Researcher: The target is a DUF6504 domain-containing protein from Alicyclobacillus: MSRLVRRPLAVLRWKDDLPLSFVYEGQRHQVRWILDEWWEMGEWWRAGRDRRMVRVWTDVGACMDLECEEGVWRVYRIWD

The starting antibody Fv, numbered sequentially along each chain: VH: QVQLVQSGAEVKKPGASVKVSCKAFGYTFLDYLIHWVRQAPGQGLEWVGWIMIIVGATDYAQKFQGRVTMTRDTSISTAYMELSRLRSDDTAVYYCARSSLMGGYLDIWGQGTMVTVSS VL: DIQMTQSPSSVSASVGDRVTIACRASESIDNRLNWYQQRPGKAPQLLIYAASTLQSGVPSRFSGSGSGTDFTLTINSLQPEDFATYYCQQSLFQDLTFGGGTKLEIK

Predicted starting complex, target first:
Amino acid sequence: MSRLVRRPLAVLRWKDDLPLSFVYEGQRHQVRWILDEWWEMGEWWRAGRDRRMVRVWTDVGACMDLECEEGVWRVYRIWD
Amino acid sequence: QVQLVQSGAEVKKPGASVKVSCKAFGYTFLDYLIHWVRQAPGQGLEWVGWIMIIVGATDYAQKFQGRVTMTRDTSISTAYMELSRLRSDDTAVYYCARSSLMGGYLDIWGQGTMVTVSS
Amino acid sequence: DIQMTQSPSSVSASVGDRVTIACRASESIDNRLNWYQQRPGKAPQLLIYAASTLQSGVPSRFSGSGSGTDFTLTINSLQPEDFATYYCQQSLFQDLTFGGGTKLEIK
């Protein structure tokens, strides 16, 4: 089961231009595994705002999809 | 006119506390981090910590753990830094500065607040 | 904790000179290196971010280069208003660290 959230995160540490550690909703998360990576195409009428997507499993047991649009990372979806 | 405006200079005795304010103008306060950076007279820049305005999460440099508290009041777009159990080597100018949530560079700085600790 | 080492600690130069300031990180920080100028009695101001990108309003005589651990700030035609202290700063981690500073004095 998943929830679309599309909410901000603050990056604590970068690795290979990915958020290795971040704060989401006051909780610190450290990425333990990258489970999947893909691109989602933007709407054609919106100047091709493609999003880089990464599915991560974190040290507090969270599974999340992170999105990057125009250099800004957000939590897109939470799997629970 | 994006700017950060800080409270005025403070003179304190050892053992006291100080609370410095930093008011944001001209941008969406909730979208950023506020960092605090201090500079002792004639010395370099030293990072104190940051606060994530939207949720109030904080991180402090290890040397300030247990003595510093960073808060904010989003209704007046103001961040605060409180430093307790002051000692003479806390004498410094204290700056607030903003960064994006992606981290990185400090693009807007407050004017600084001189805190003098003397007996 | 990432340590930032600046050299030299001070430099004296004449108007029109080319000045180079070095900054070294204790481990790779990719291009996540920023430069600040601090004039006497003033708050620091951002000059350069992401190692080489000039902040809006910064004169083109300033340039930054480097990646990994070794970075350089260059002023190509020193002006009297460039008298200041310069700091490098890493942002690979949000617990920021600054170099010790380089004081630039104009002869």

Modeller: All structures and outcomes here are computed predictions, not measurements.

Researcher: What does light-chain phenylalanine 93 to lysine do?

Modeller: It ranks far worse than the start. Phe93 lies against target Arg13, whereas the lysine variant has no reliable placement. A positive charge beside that arginine may be repelled.

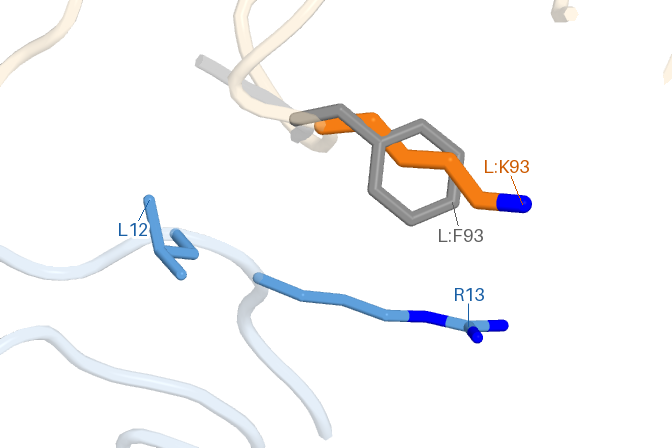
Light-chain phenylalanine 93 (gray) to lysine (orange), overlaid on the earlier pose, with target Leu12 and Arg13 (blue). Throughout, dashed lines are the polar contacts of just the one model drawn; the discussion ignores those that don't recur across predictions.

Researcher: And light-chain arginine 32 to tyrosine?

Modeller: Predicted binding is essentially unchanged, and the start remains the incumbent. In CDR-L1, the arginine rests on target Trp14 and forms a salt bridge with Asp17. The tyrosine variant docks differently, meeting the target's Gln30 and Arg32, so the tie does not make these side chains interchangeable.

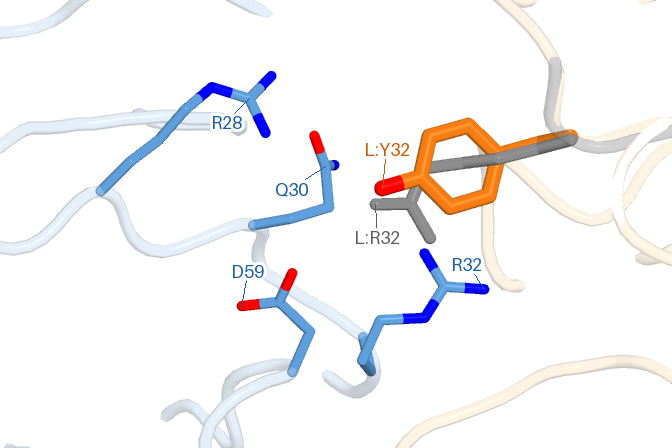
Light-chain arginine 32 to tyrosine, with the old binder overlaid on the new pose near target Gln30 and Arg32.

Researcher: What about heavy-chain methionine 102 to lysine?

Modeller: That scores far below the incumbent. From CDR-H3, Met102 nestles among target Leu9, Val11, Trp14, Val72 and Trp73, and its backbone hydrogen-bonds to Trp14. Lysine leaves the docking uncertain, probably because burying a charge in this hydrophobic patch is costly.

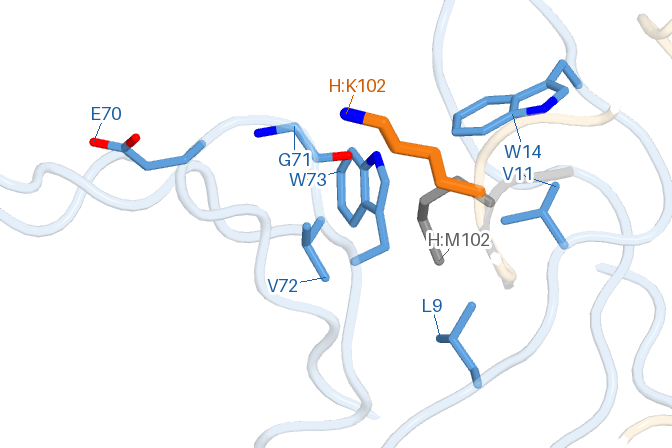
Heavy-chain methionine 102 to lysine, overlaid on the earlier pose, with target Val11, Trp14 and Trp73.

Researcher: How does light-chain glutamine 94 to asparagine fare?

Modeller: It ranks better and becomes the incumbent. Both CDR-L3 residues hydrogen-bond to the backbone of target Val11, touch Leu12 and pair with it backbone to backbone. The shorter amide may fit this strand more easily, but the contacts do not explain the gain.

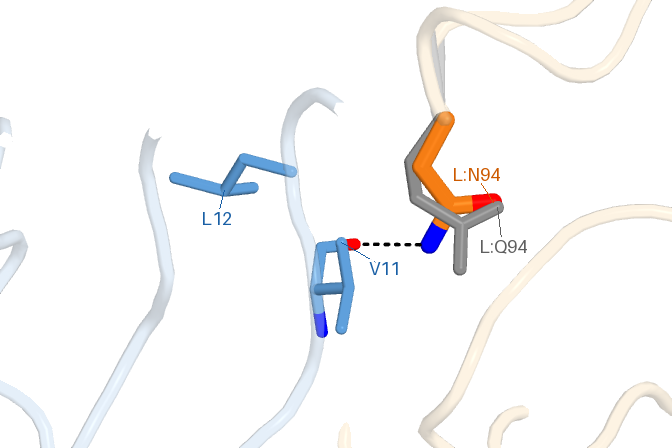
Light-chain glutamine 94 to asparagine, with target Val11 and Leu12.

Researcher: Suppose heavy-chain methionine 102 to proline comes with light-chain phenylalanine 93 to isoleucine?

Modeller: Predicted binding is greatly reduced. Methionine covers the hydrophobic patch and phenylalanine meets target Arg13, but the variant finds no convincing pose. Proline restricts the backbone and lacks an amide hydrogen, which could disturb the loop, though this trial cannot separate the mutations.

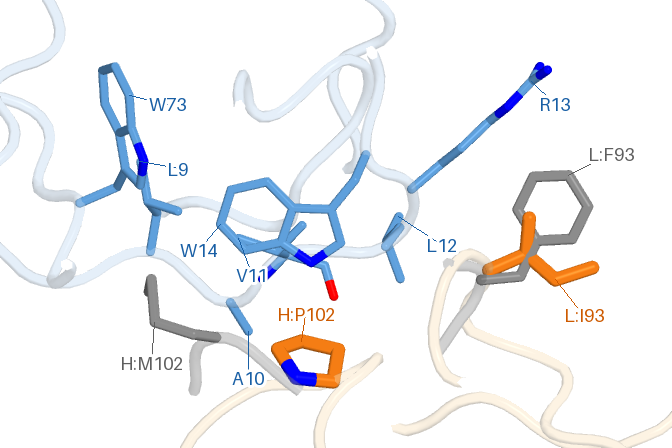
Heavy-chain methionine 102 to proline and light-chain phenylalanine 93 to isoleucine, overlaid on the earlier pose, with target Arg13 and Trp14.

Researcher: What happens with light-chain arginine 32 to lysine?

Modeller: It ranks far worse, with no dependable pose. Charge alone seems insufficient: arginine's flat guanidinium group can lie on target Trp14 while pairing with Asp17, which lysine's amine may struggle to do.

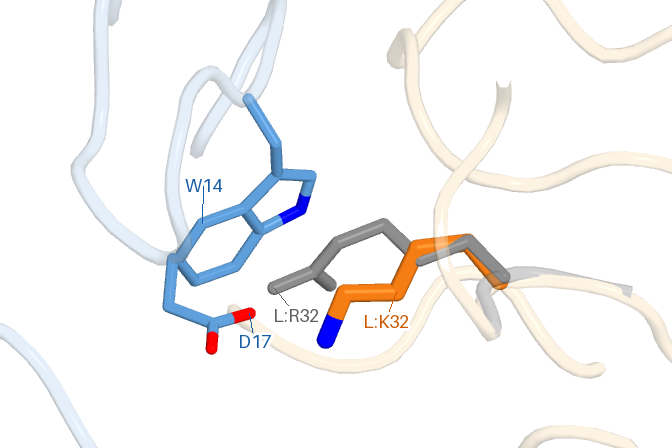
Light-chain arginine 32 to lysine, overlaid on the earlier pose, with target Trp14 and Asp17.

Researcher: And light-chain arginine 32 to isoleucine?

Modeller: This scores below the incumbent. The binder shifts, and isoleucine only grazes target Gln30. Losing the Trp14 contact and the Asp17 salt bridge is the likely cost.

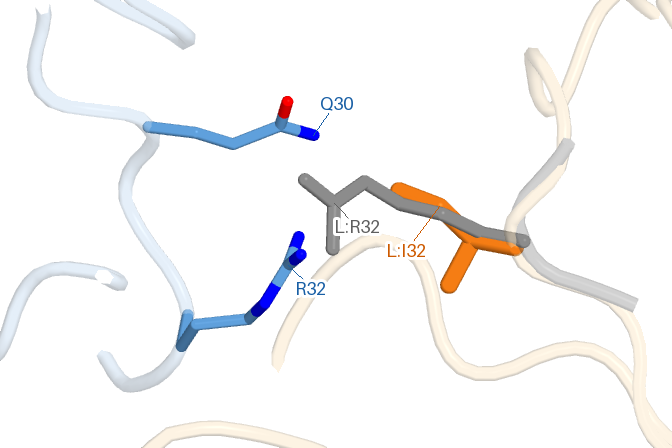
Light-chain arginine 32 to isoleucine, with the old binder overlaid on the new pose near target Gln30 and Arg32.

Researcher: What of heavy-chain methionine 102 to asparagine together with light-chain phenylalanine 93 to threonine?

Modeller: Predicted binding is improved, and both carry forward. Asn102 hydrogen-bonds to the backbones of target Leu9 and Trp73 and still touches Val11, Trp14 and Trp73, but not Val72. Thr93 keeps the contact with target Arg13, while light-chain Asn94 loses its bond to Val11. This trial alone credits neither mutation.

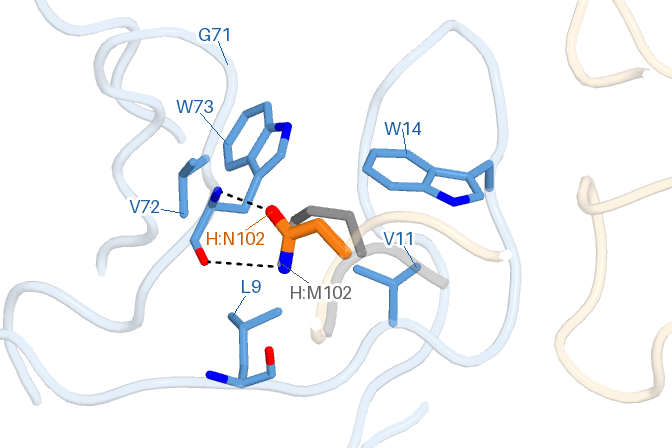
Heavy-chain methionine 102 to asparagine, with target Leu9, Val11, Trp14 and Trp73.

Researcher: Then heavy-chain asparagine 102 to methionine?

Modeller: It ranks better, giving a new incumbent. Methionine trades asparagine's hydrogen bonds for packing against target Leu9 and Val72 and a backbone bond to Trp14, suggesting that nonpolar coverage matters more here. Only light-chain Thr93 now distinguishes this design from the one before the paired mutations, so threonine is a gain over phenylalanine.

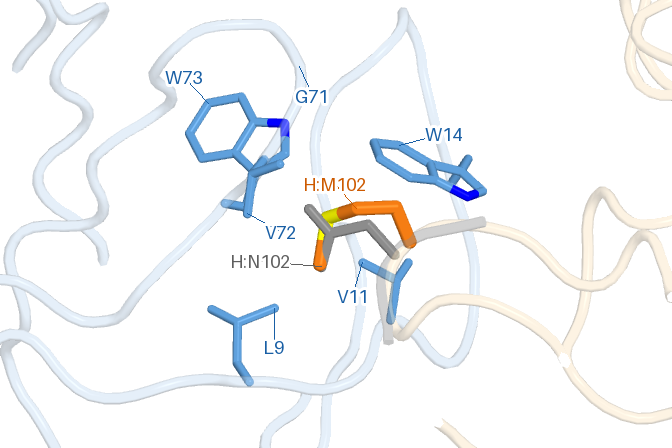
Heavy-chain asparagine 102 to methionine, with target Leu9, Trp14, Val72 and Trp73.

Researcher: How about heavy-chain methionine 102 to threonine?

Modeller: The variant scores far below the incumbent and cannot be placed with confidence. A short, branched side chain probably cannot span the target patch from Leu9 to Trp73 as methionine does.

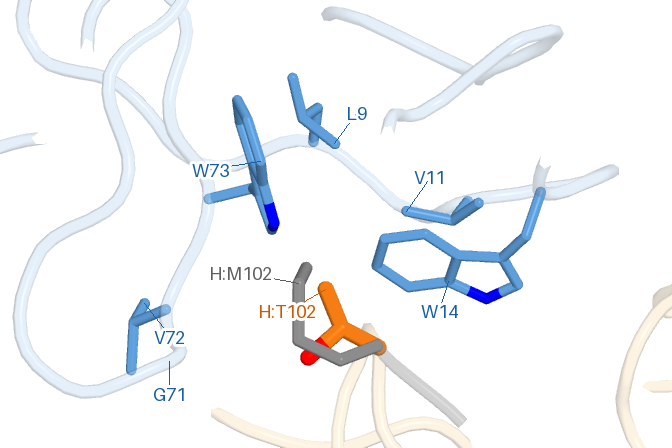
Heavy-chain methionine 102 to threonine, with target Leu9, Trp14 and Trp73.

Researcher: And heavy-chain methionine 102 to glutamate, plus light-chain threonine 93 to serine?

Modeller: Together they rank far worse. Glutamate retains contact with target Trp14, Val72 and Trp73 and adds a bond to the Trp73 backbone, but loses Leu9 and Val11. Serine merely brushes target Leu12 and Arg13, where threonine packs against Arg13. Buried charge and thinner packing could each contribute.

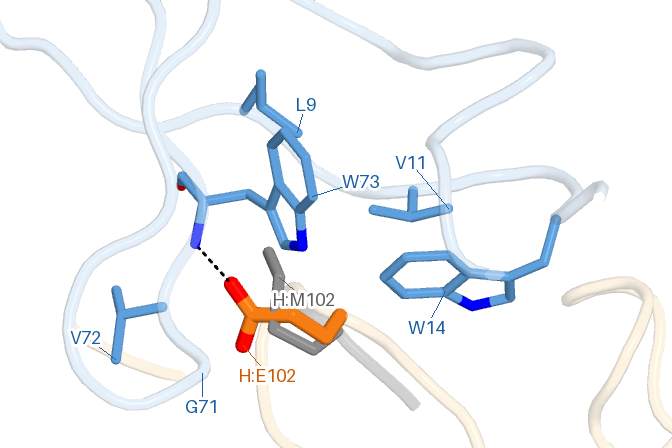
Heavy-chain methionine 102 to glutamate, with target Trp14, Val72 and Trp73.

Researcher: What does light-chain glutamate 27 to tryptophan do?

Modeller: Predicted binding is reduced. In the incumbent, this CDR-L1 glutamate forms a salt bridge with target Arg13. Tryptophan makes no consistent contact, so a charge pair is apparently lost without compensation.

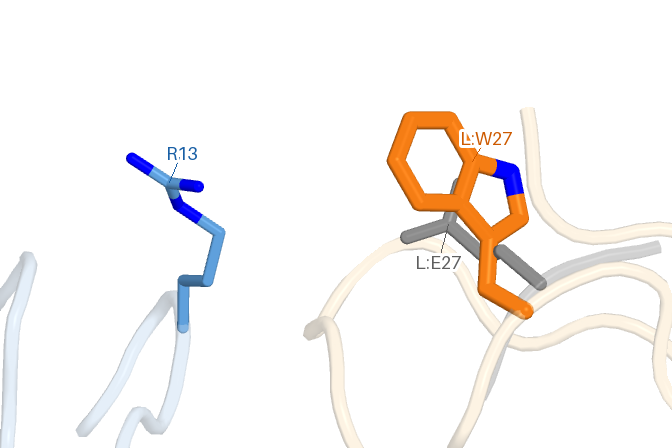
Light-chain glutamate 27 to tryptophan, with target Arg13.

Researcher: How does light-chain arginine 32 to tyrosine fare on this incumbent?

Modeller: Here it scores far below. Tyrosine still lies against target Trp14, but a hydrogen bond replaces the salt bridge to Asp17. A neutral hydroxyl seems a poor substitute in this pose.

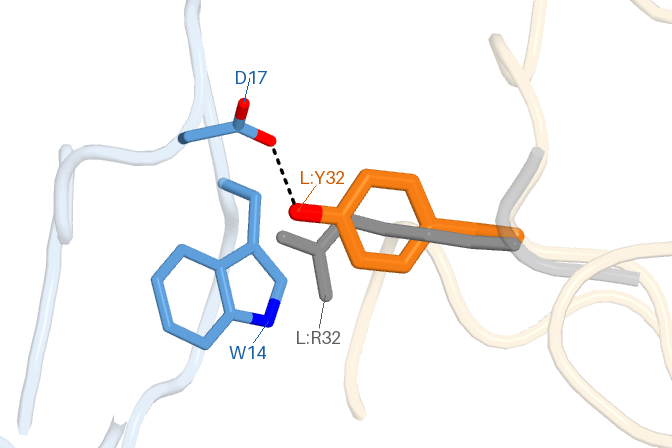
Light-chain arginine 32 to tyrosine, with target Trp14 and Asp17.

Researcher: And heavy-chain methionine 102 to tryptophan?

Modeller: It ranks worse. Tryptophan contacts target Trp14, Val72 and Trp73 and hydrogen-bonds to the Leu9 and Trp73 backbones. It gives up packing with Leu9 and Val11 and the bond to Trp14, perhaps because a rigid ring conforms less well than flexible methionine.

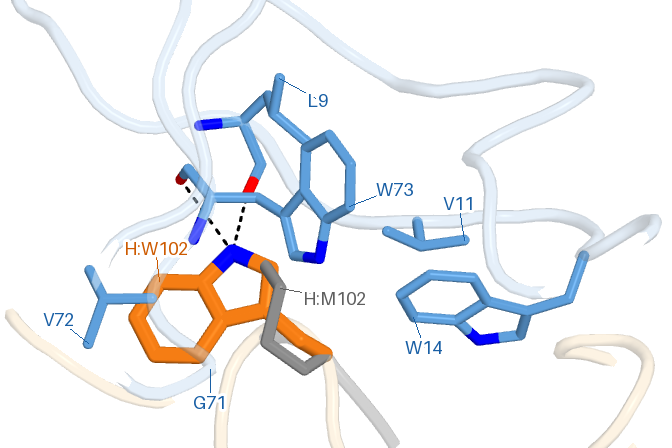
Heavy-chain methionine 102 to tryptophan, with target Leu9, Val11, Trp14 and Trp73.

Researcher: What about light-chain threonine 93 to glutamine?

Modeller: It scores above the incumbent and replaces it. Either residue rests against target Arg13, and the differences lie elsewhere. Heavy-chain Trp50 gains contact with target Ala10, and heavy-chain Asp59 with Leu12. Light-chain Glu27 loses its salt bridge, and light-chain Asn94 its packing against Leu12. The interface may settle more favorably, though the contacts leave the cause unclear.

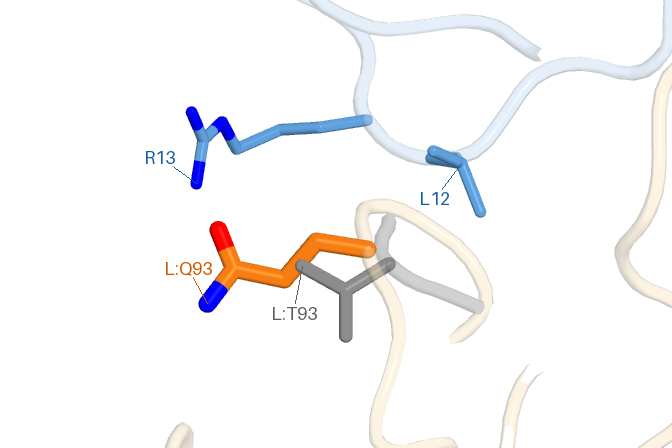
Light-chain threonine 93 to glutamine, with target Leu12 and Arg13.

Researcher: What happens with heavy-chain valine 55 to histidine?

Modeller: Predicted binding is about the same, so valine stays. This CDR-H2 valine only skims target Glu25 and Gly26. Histidine makes fuller contact with Glu25, but touching that loop appears to add little.

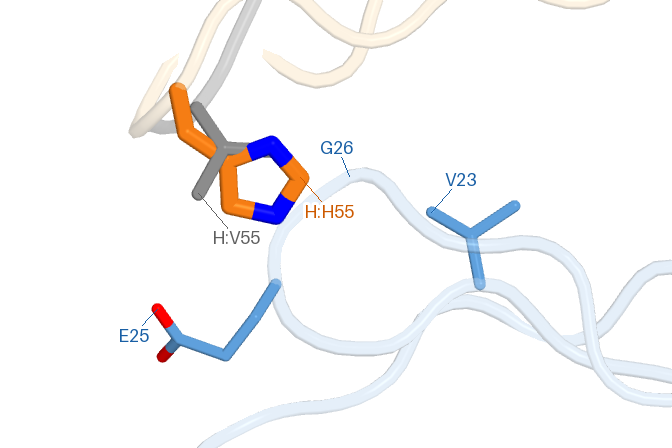
Heavy-chain valine 55 to histidine, with target Val23, Glu25 and Gly26.

Researcher: And light-chain arginine 32 to valine?

Modeller: That ranks far worse. The pose changes, and valine has no lasting contact with the target. Small and uncharged, it presumably cannot replace arginine's hold on Trp14 and Asp17.

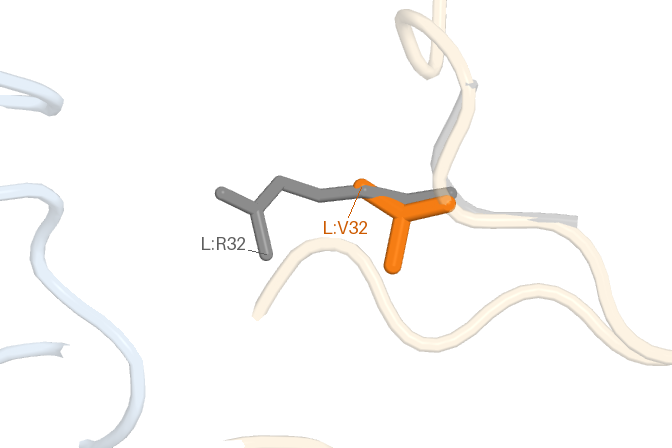
Light-chain arginine 32 to valine, with the old binder overlaid on the new pose and no target residue near enough to draw.

Researcher: With light-chain Gln93 in place, what does light-chain arginine 32 to tyrosine do?

Modeller: Predicted binding is sharply reduced. Arginine engages target Trp14 and Asp17, while the variant has no trustworthy placement. A mutation that ties in the starting design can thus be costly in a higher-ranked one.

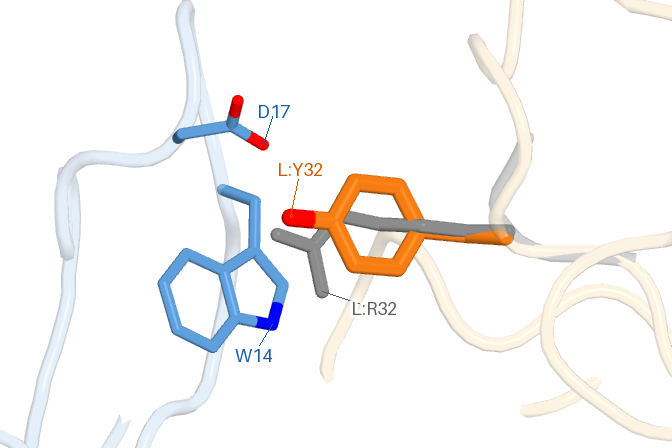
Light-chain arginine 32 to tyrosine, overlaid on the earlier pose, with target Trp14 and Asp17.

Researcher: Which design ranks best overall?

Modeller: The one carrying light-chain phenylalanine 93 to glutamine and glutamine 94 to asparagine. It ranks far better than the start, with a confidently predicted interface: VH: QVQLVQSGAEVKKPGASVKVSCKAFGYTFLDYLIHWVRQAPGQGLEWVGWIMIIVGATDYAQKFQGRVTMTRDTSISTAYMELSRLRSDDTAVYYCARSSLMGGYLDIWGQGTMVTVSS VL: DIQMTQSPSSVSASVGDRVTIACRASESIDNRLNWYQQRPGKAPQLLIYAASTLQSGVPSRFSGSGSGTDFTLTINSLQPEDFATYYCQQSLQNDLTFGGGTKLEIK

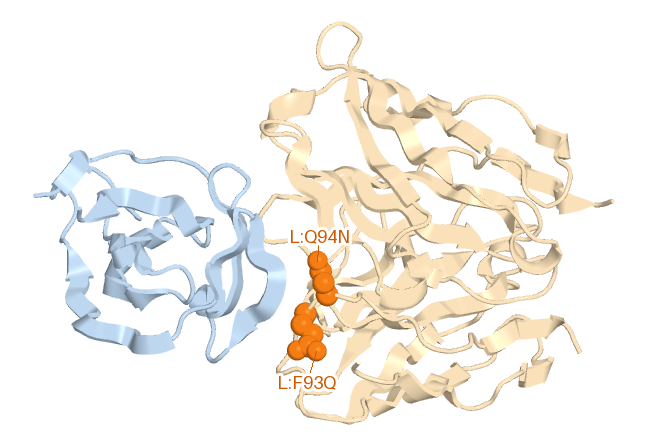
The final complex, with the target pale blue, the binder pale orange and side chains differing from the start as orange spheres.

Researcher: What does this target want from a binder?

Modeller: The predictions favor flexible, nonpolar methionine at heavy-chain 102, against target Val11, Trp14, Val72 and Trp73, and arginine at light-chain 32, joining Trp14 to Asp17. They prefer glutamine, then threonine, at light-chain 93 beside target Arg13, and asparagine at light-chain 94.

Backbone hydrogen bonds hold the target strand: heavy-chain Leu101 pairs with Val11, and light-chain Asn94 and Leu92 with Leu12 and Trp14. Heavy-chain Trp50 and Met52 cover target Leu9, Ala10 and Leu12, and heavy-chain Asp59 pairs with Arg28, although no trial varies these three binder residues.

The predictions argue against replacing light-chain Arg32, even with lysine, against lysine at light-chain 93, and against charged, short or bulky residues at heavy-chain 102, even when they add hydrogen bonds.